Engineer: The target is the DUF4352 domain-containing protein from Dyella choica, possibly just one domain of it: MMLIANRARTLILSASVLIMGCAIAKPTTVSLSAGGIQASAKLGKASINSATQAHFVHAQLTLDDKAGKLKAVNLNCFVLVLNEITSDEIHVDSMASVLTDPYPADAKGRIQVPVYWVFSAQNPVDISLLPTARLSIRPGMSSCFHY

The starting minibinder is: MEEFLNAKEPAFAIVNNDDGKISVLYKDPKKKSPSFIFEADKKDFEKNADIILKLIKKVAKKKGVKVDVTLDEIKKKLKKPGVSIIKAKPIKNQ

Here is the predicted structure of the unmutated complex.
Amino acid sequence: MMLIANRARTLILSASVLIMGCAIAKPTTVSLSAGGIQASAKLGKASINSATQAHFVHAQLTLDDKAGKLKAVNLNCFVLVLNEITSDEIHVDSMASVLTDPYPADAKGRIQVPVYWVFSAQNPVDISLLPTARLSIRPGMSSCFHY
Amino acid sequence: MEEFLNAKEPAFAIVNNDDGKISVLYKDPKKKSPSFIFEADKKDFEKNADIILKLIKKVAKKKGVKVDVTLDEIKKKLKKPGVSIIKAKPIKNQ
């Protein structure tokens, strides 16, 4: 018998990685019509702040007053609602505009502003449900739109 | 972070996160959770340290507190890893 080497061991360390269903988050746009103003937010990245465990949801917020009379907006009126959880804070996502309050419209009554919403860790959210989010006006606010 | 979250007096924090972002937070000792003031990439913060100082002072005024921090101190805190605390004082104690 001439068995010189039987070192043909097959190491099968194949990790069968099923990548289907791990979809890259698709752009989601949420909209609201209020008092002749069309608001929409194109949702972008979502992240967790490691220091506080708060969730951030970035977006491009667009307001359009078709009558062209809008002069400014109180951005704090706008909330993102995700799985019945309302965002705690909204902030301008631009260092150049971070001190601007209320946020001014252009001459045609339009606003385009990068923002992010904050969901505190006290009300944990499932960001995989972002496609079900809705844009809303915070209850009890009386001076959202400045004409 | 633990010292800031358990603060007995109002305070701000500049948090230099490992992911290249900086957070500015405010702690009201009467509240359980801190408030976010602003978060952005570290490079944007370093370029705009004067704006961040103005923002902190604007928020402090709204909260009824005062801060005694200089632009140079802000610039140093933006470079320090981890959490840098900026103590605040109530403007009026009755």

Analyst: Every structure and outcome here is a model's prediction, untested by experiment.

Engineer: What happens with V15A and F36L, both in binder strands?

Analyst: Predicted binding is reduced. Binder F36 lies against target N49, T52, A54, F56 and V118, with a backbone hydrogen bond to E89; leucine keeps only A54, F56 and V118. Binder V15 merely grazes target A51, so the lost ring is the likelier cause, though the pair leaves that uncertain.

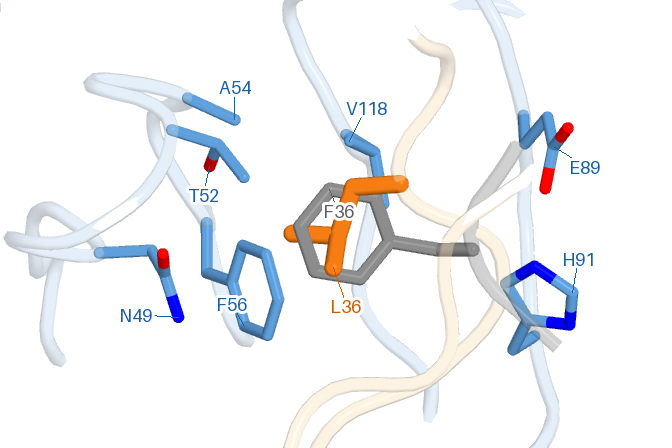
F36L beside target N49, T52, A54, F56 and V118, with the old side chain gray, the new one orange and target residues blue. These views use one predicted model apiece and draw its polar contacts as dashes; only those that persist from model to model count as bonds in the text.

Engineer: And F36Y with E39I, in the same strand?

Analyst: That candidate underperforms badly in silico, with no reliable bound structure. Binder E39 normally hydrogen-bonds to target N49, rests against F56 and makes a backbone bond to Y116. Isoleucine cannot supply a side-chain hydrogen bond, and tyrosine adds a hydroxyl to a well-contacted ring. Either could be responsible.

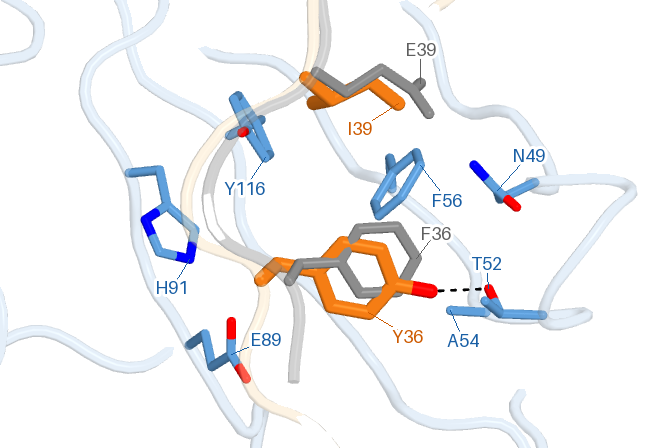
F36Y and E39I near target N49, F56, E89 and Y116.

Engineer: How about N17V and D44E?

Analyst: They are predicted to be roughly neutral, so the reference stays. Binder N17 skims target N49, S50 and A51, and valine skims only S50. Either acid at binder 44 just brushes target M95. Both positions seem peripheral.

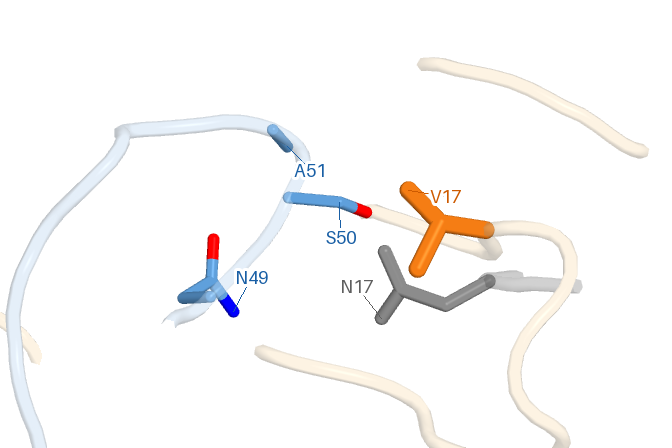
N17V next to target N49, S50 and A51.

Engineer: What does P34Y do in the binder loop?

Analyst: It is predicted to be deleterious. Proline hardly reaches target T52, whereas tyrosine leans against it and hydrogen-bonds to it. However, binder S33 loses its hydrogen bond to target Q122, and binder F36 its backbone bond to target E89. Proline may hold the loop in a shape that serves its neighbours.

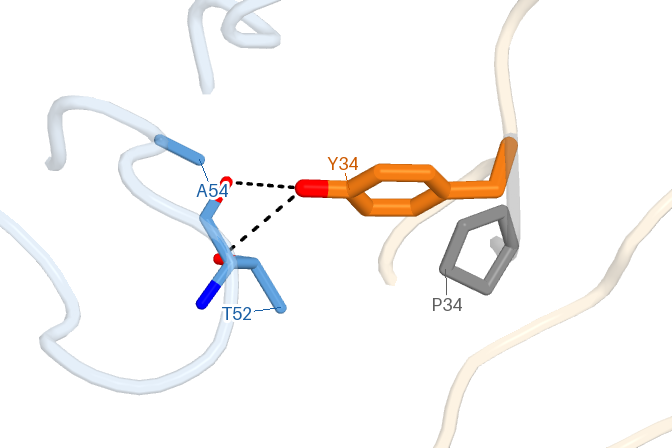
P34Y alongside target T52 and A54.

Engineer: And M1S, at the binder's N-terminus?

Analyst: By the model, it is much less likely to bind, and the binder cannot be placed with confidence. Methionine rests against target A51, a nonpolar contact that small, polar serine would struggle to replace. That alone hardly explains so large an effect.

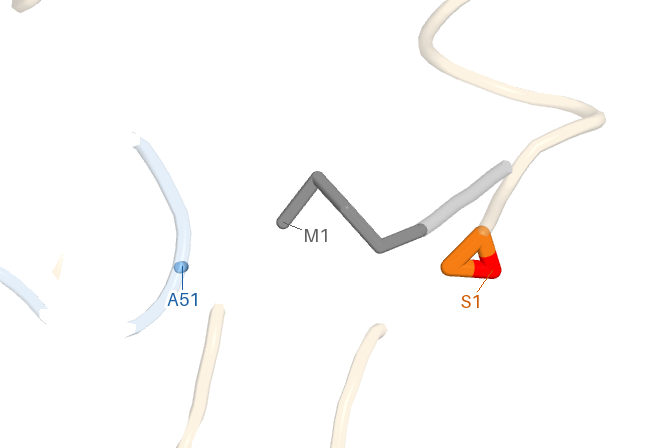
M1S near target A51, with the variant laid onto the earlier design's pose.

Engineer: What about F38M in the strand and K58F in a helix?

Analyst: The pair underperforms in silico. Methionine preserves binder F38's contacts with target M95 and V98. Phenylalanine at binder 58 gives up lysine's hydrogen bond to the target L99 backbone and sits against D101, an acidic partner poorly suited to it. Binder I51 and K54 also leave target L99, which may outweigh new contacts at target S50 and A51.

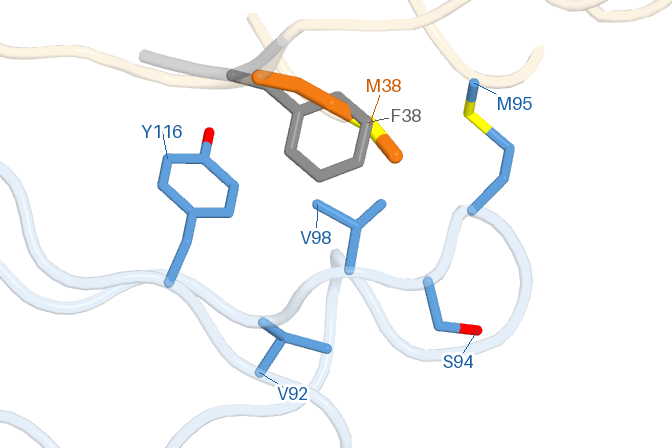
F38M among target V92, S94, M95, V98 and Y116.

Engineer: How do S35Y and N48Q fare?

Analyst: Predicted binding drops. Tyrosine at binder 35 lies against target E89, which serine scarcely reaches, and glutamine keeps binder N48's contact with target M95. But binder I51 loses target L99, binder I52 loses target M95, and the salt bridge from binder K62 to target D101 breaks. The local gain seemingly comes at the helix's expense.

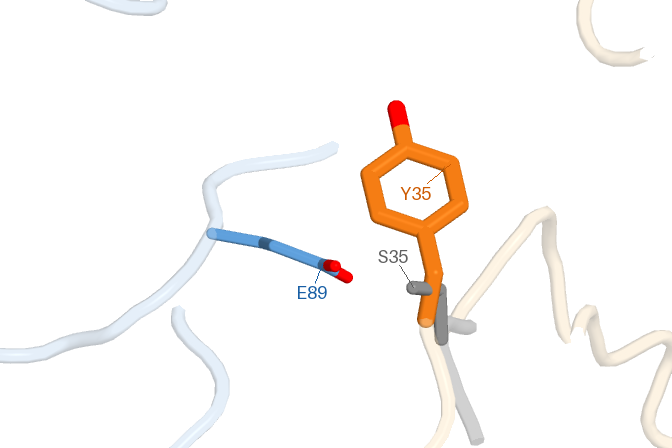
S35Y beside target E89.

Engineer: What about F36M alone?

Analyst: It is predicted to be deleterious. Methionine retains target N49 and F56 but loses T52, A54, V118 and the backbone bond to E89. This isolates binder position 36 and suggests that a flexible hydrophobic chain cannot cover this patch as a broad, flat ring does.

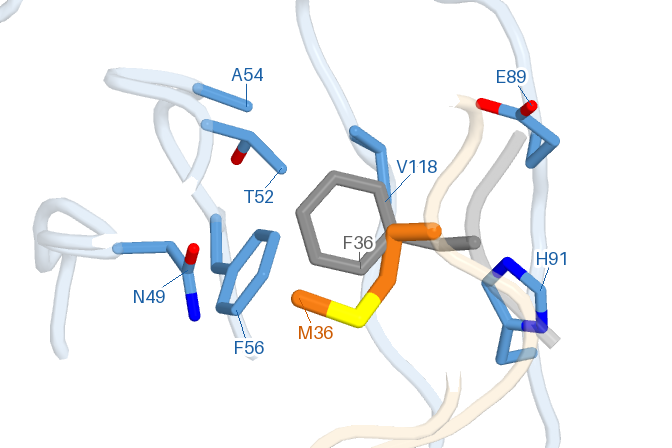
F36M facing target N49, T52, A54, F56, E89 and V118.

Engineer: And F45E with L55E, both in binder helices?

Analyst: Predicted binding is sharply reduced, and no dependable complex emerges. Binder F45 contacts target M95, while binder L55 contacts target V98 and L99. Charges facing these greasy side chains would be costly to strip of water, though the two mutations' effects cannot be separated.

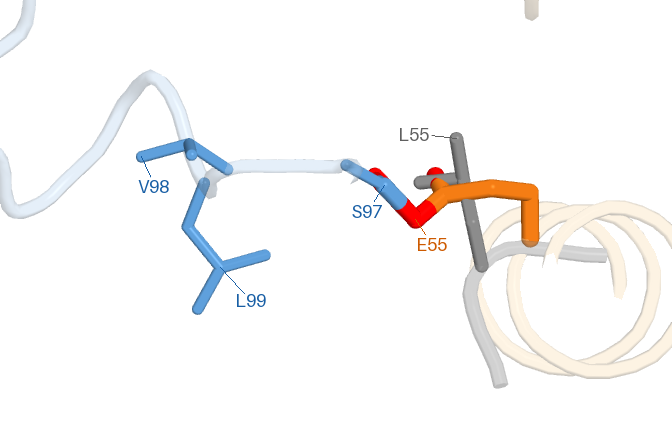
L55E near target S97, V98 and L99.

Engineer: What does I52W do?

Analyst: It underperforms by a wide margin in silico, leaving the binding mode uncertain. Binder I52 nestles against target M95. Tryptophan is hydrophobic too, but far bulkier, so it probably crowds the interface or the binder's own core.

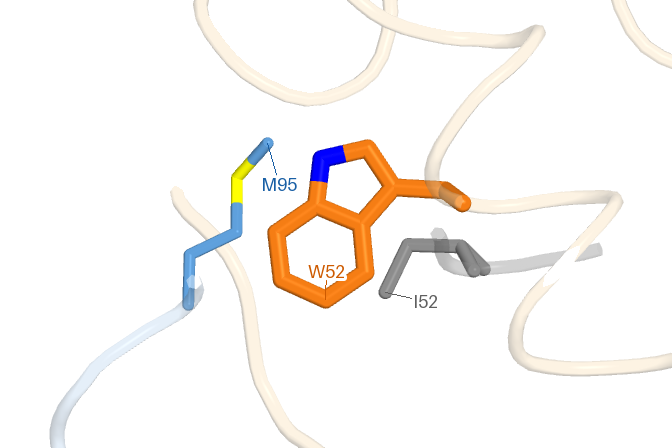
I52W next to target M95.

Engineer: How about K54I and K58A on that helix?

Analyst: The model makes this candidate less likely to bind. Binder K54 lies along target L99, and binder K58 hydrogen-bonds to that residue's backbone. Neither shorter replacement maintains a contact. Binder F45 and I52 also lose target M95, and binder I51 loses target L99, so the lysines' reach may help seat the helix.

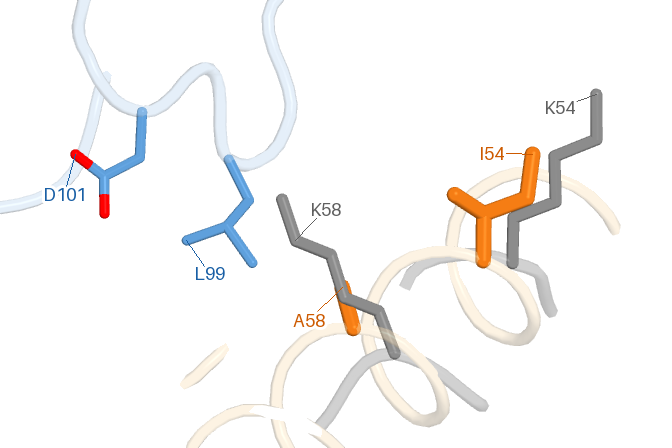
K54I and K58A near target L99 and D101.

Engineer: And L25M with F38Y, in the binder's strands?

Analyst: They are predicted to be strongly deleterious, with no trustworthy bound arrangement. In the reference, binder L25 meets target T52, and binder F38 meets target M95 and V98. Methionine's different shape or tyrosine's added hydroxyl could disturb the fit, but I cannot tell which.

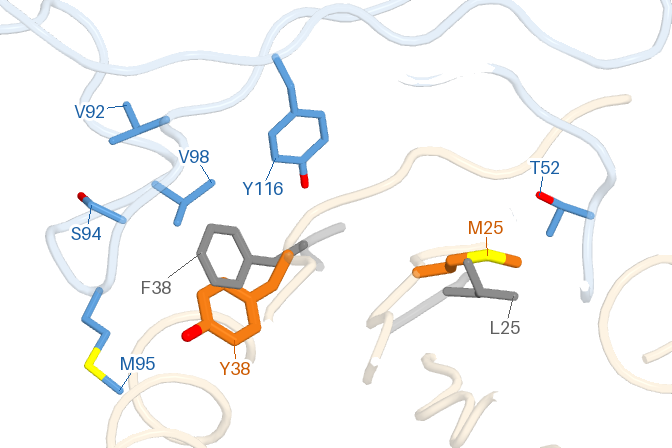
L25M and F38Y with target T52, V92, M95 and V98.

Engineer: What happens with F45M and A49P?

Analyst: Predicted binding is improved, and this candidate becomes the reference. Methionine at binder 45 touches target M95 more lightly than phenylalanine does, and binder 49 has no lasting target contact as alanine or proline. The contacts don't explain the gain. Proline near the start of its helix might steady the fold, but neither mutation can be credited alone.

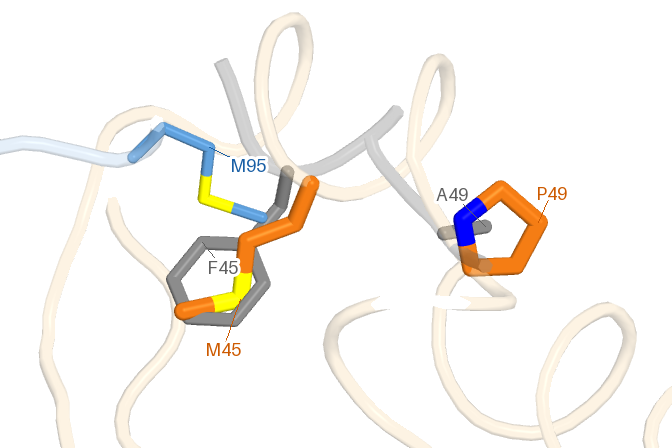
F45M and A49P with target M95.

Engineer: On that background, what about F36L with N48T?

Analyst: It falls far short of the reference in silico, and its placement is unreliable. Binder F36 covers its usual patch here, with backbone bonds to target E89 and H91, while binder N48 contacts target M95. Threonine may contribute, but the result fits the other predicted losses involving this phenylalanine.

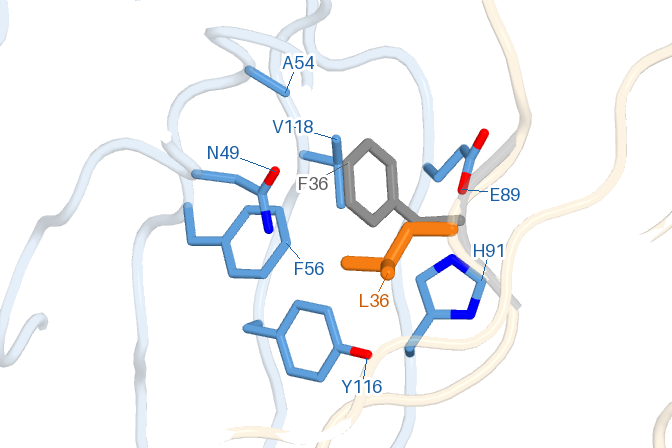
F36L near target N49, A54, F56, E89, H91 and V118, with the variant laid onto the earlier design's pose.

Engineer: And F38K alone?

Analyst: It is predicted to be beneficial and is carried forward. Phenylalanine at binder 38 lies against target S94, M95 and V98; lysine instead hydrogen-bonds to the backbone of target V92. Binder F36 also gains contact with target H91. A long chain ending in an amine can reach a backbone carbonyl, which plausibly suits this site better than nonpolar contact alone.

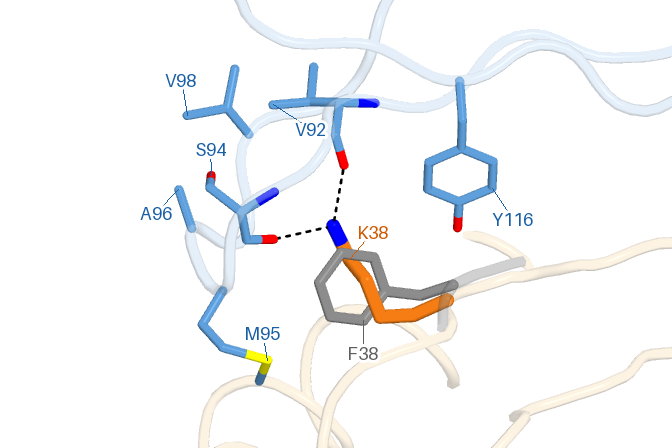
F38K among target V92, S94, M95 and V98.

Engineer: How do D44L and K58H compare with that reference?

Analyst: They underperform in silico. Leucine at binder 44 and histidine at binder 58 turn glancing contacts into fuller ones, with target M95 and L99 respectively. Binder K38 and M45 also settle against target M95. The contacts therefore don't account for the loss, and more of them need not mean better predicted binding.

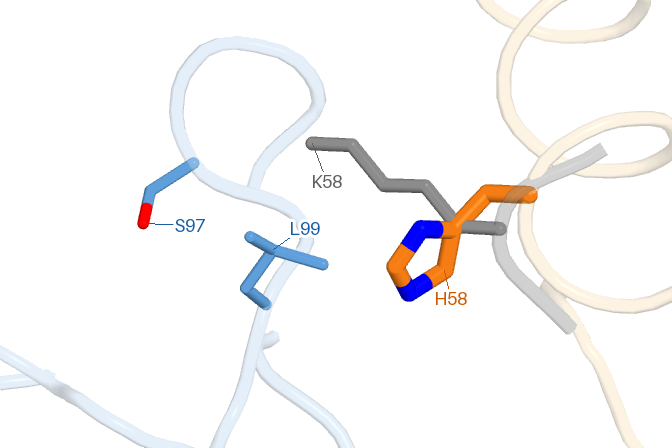
K58H beside target S97 and L99.

Engineer: What about F12I in a strand and E73D in a helix?

Analyst: This candidate is more likely to bind, by the model, and becomes the reference. Neither binder position holds a target contact before or after. An effect through the binder's own fold is possible, but the interface offers no explanation.

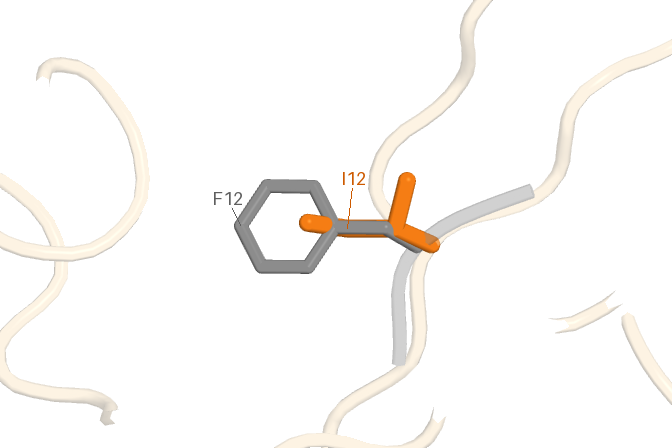
F12I, with no target residue close enough to be drawn.

Engineer: Which design is best overall?

Analyst: That last one, which carries F12I, F38K, F45M, A49P and E73D. It far outperforms the start in silico, with a confidently predicted interface: MEEFLNAKEPAIAIVNNDDGKISVLYKDPKKKSPSFIKEADKKDMEKNPDIILKLIKKVAKKKGVKVDVTLDDIKKKLKKPGVSIIKAKPIKNQ

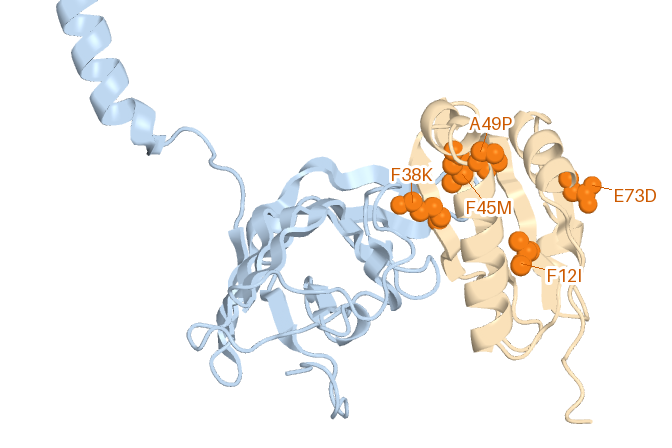
The whole final complex, with the target pale blue, the binder pale orange and side chains that differ from the start as orange spheres.

Engineer: So what does this target want from a binder?

Analyst: The predictions favor a strand that makes backbone bonds to target E89, H91 and Y116. It carries phenylalanine at binder 36 over the patch around target F56 and V118, lysine at 38 reaching the target V92 backbone, and glutamate at 39 bonding to target N49.

They also favor a helix whose moderately sized hydrophobic side chains, binder I51, I52 and L55, cover target M95, V98 and L99. Binder K54 lies alongside, and binder K62 pairs with target D101. At the rim, binder M1 and P34 appear worth keeping.

The predictions argue against replacing binder F36, putting tryptophan at 52, shortening both lysines at 54 and 58, or facing the hydrophobic loop with acids. They also disfavor adding bulky contacts at the edge when established ones are lost in exchange.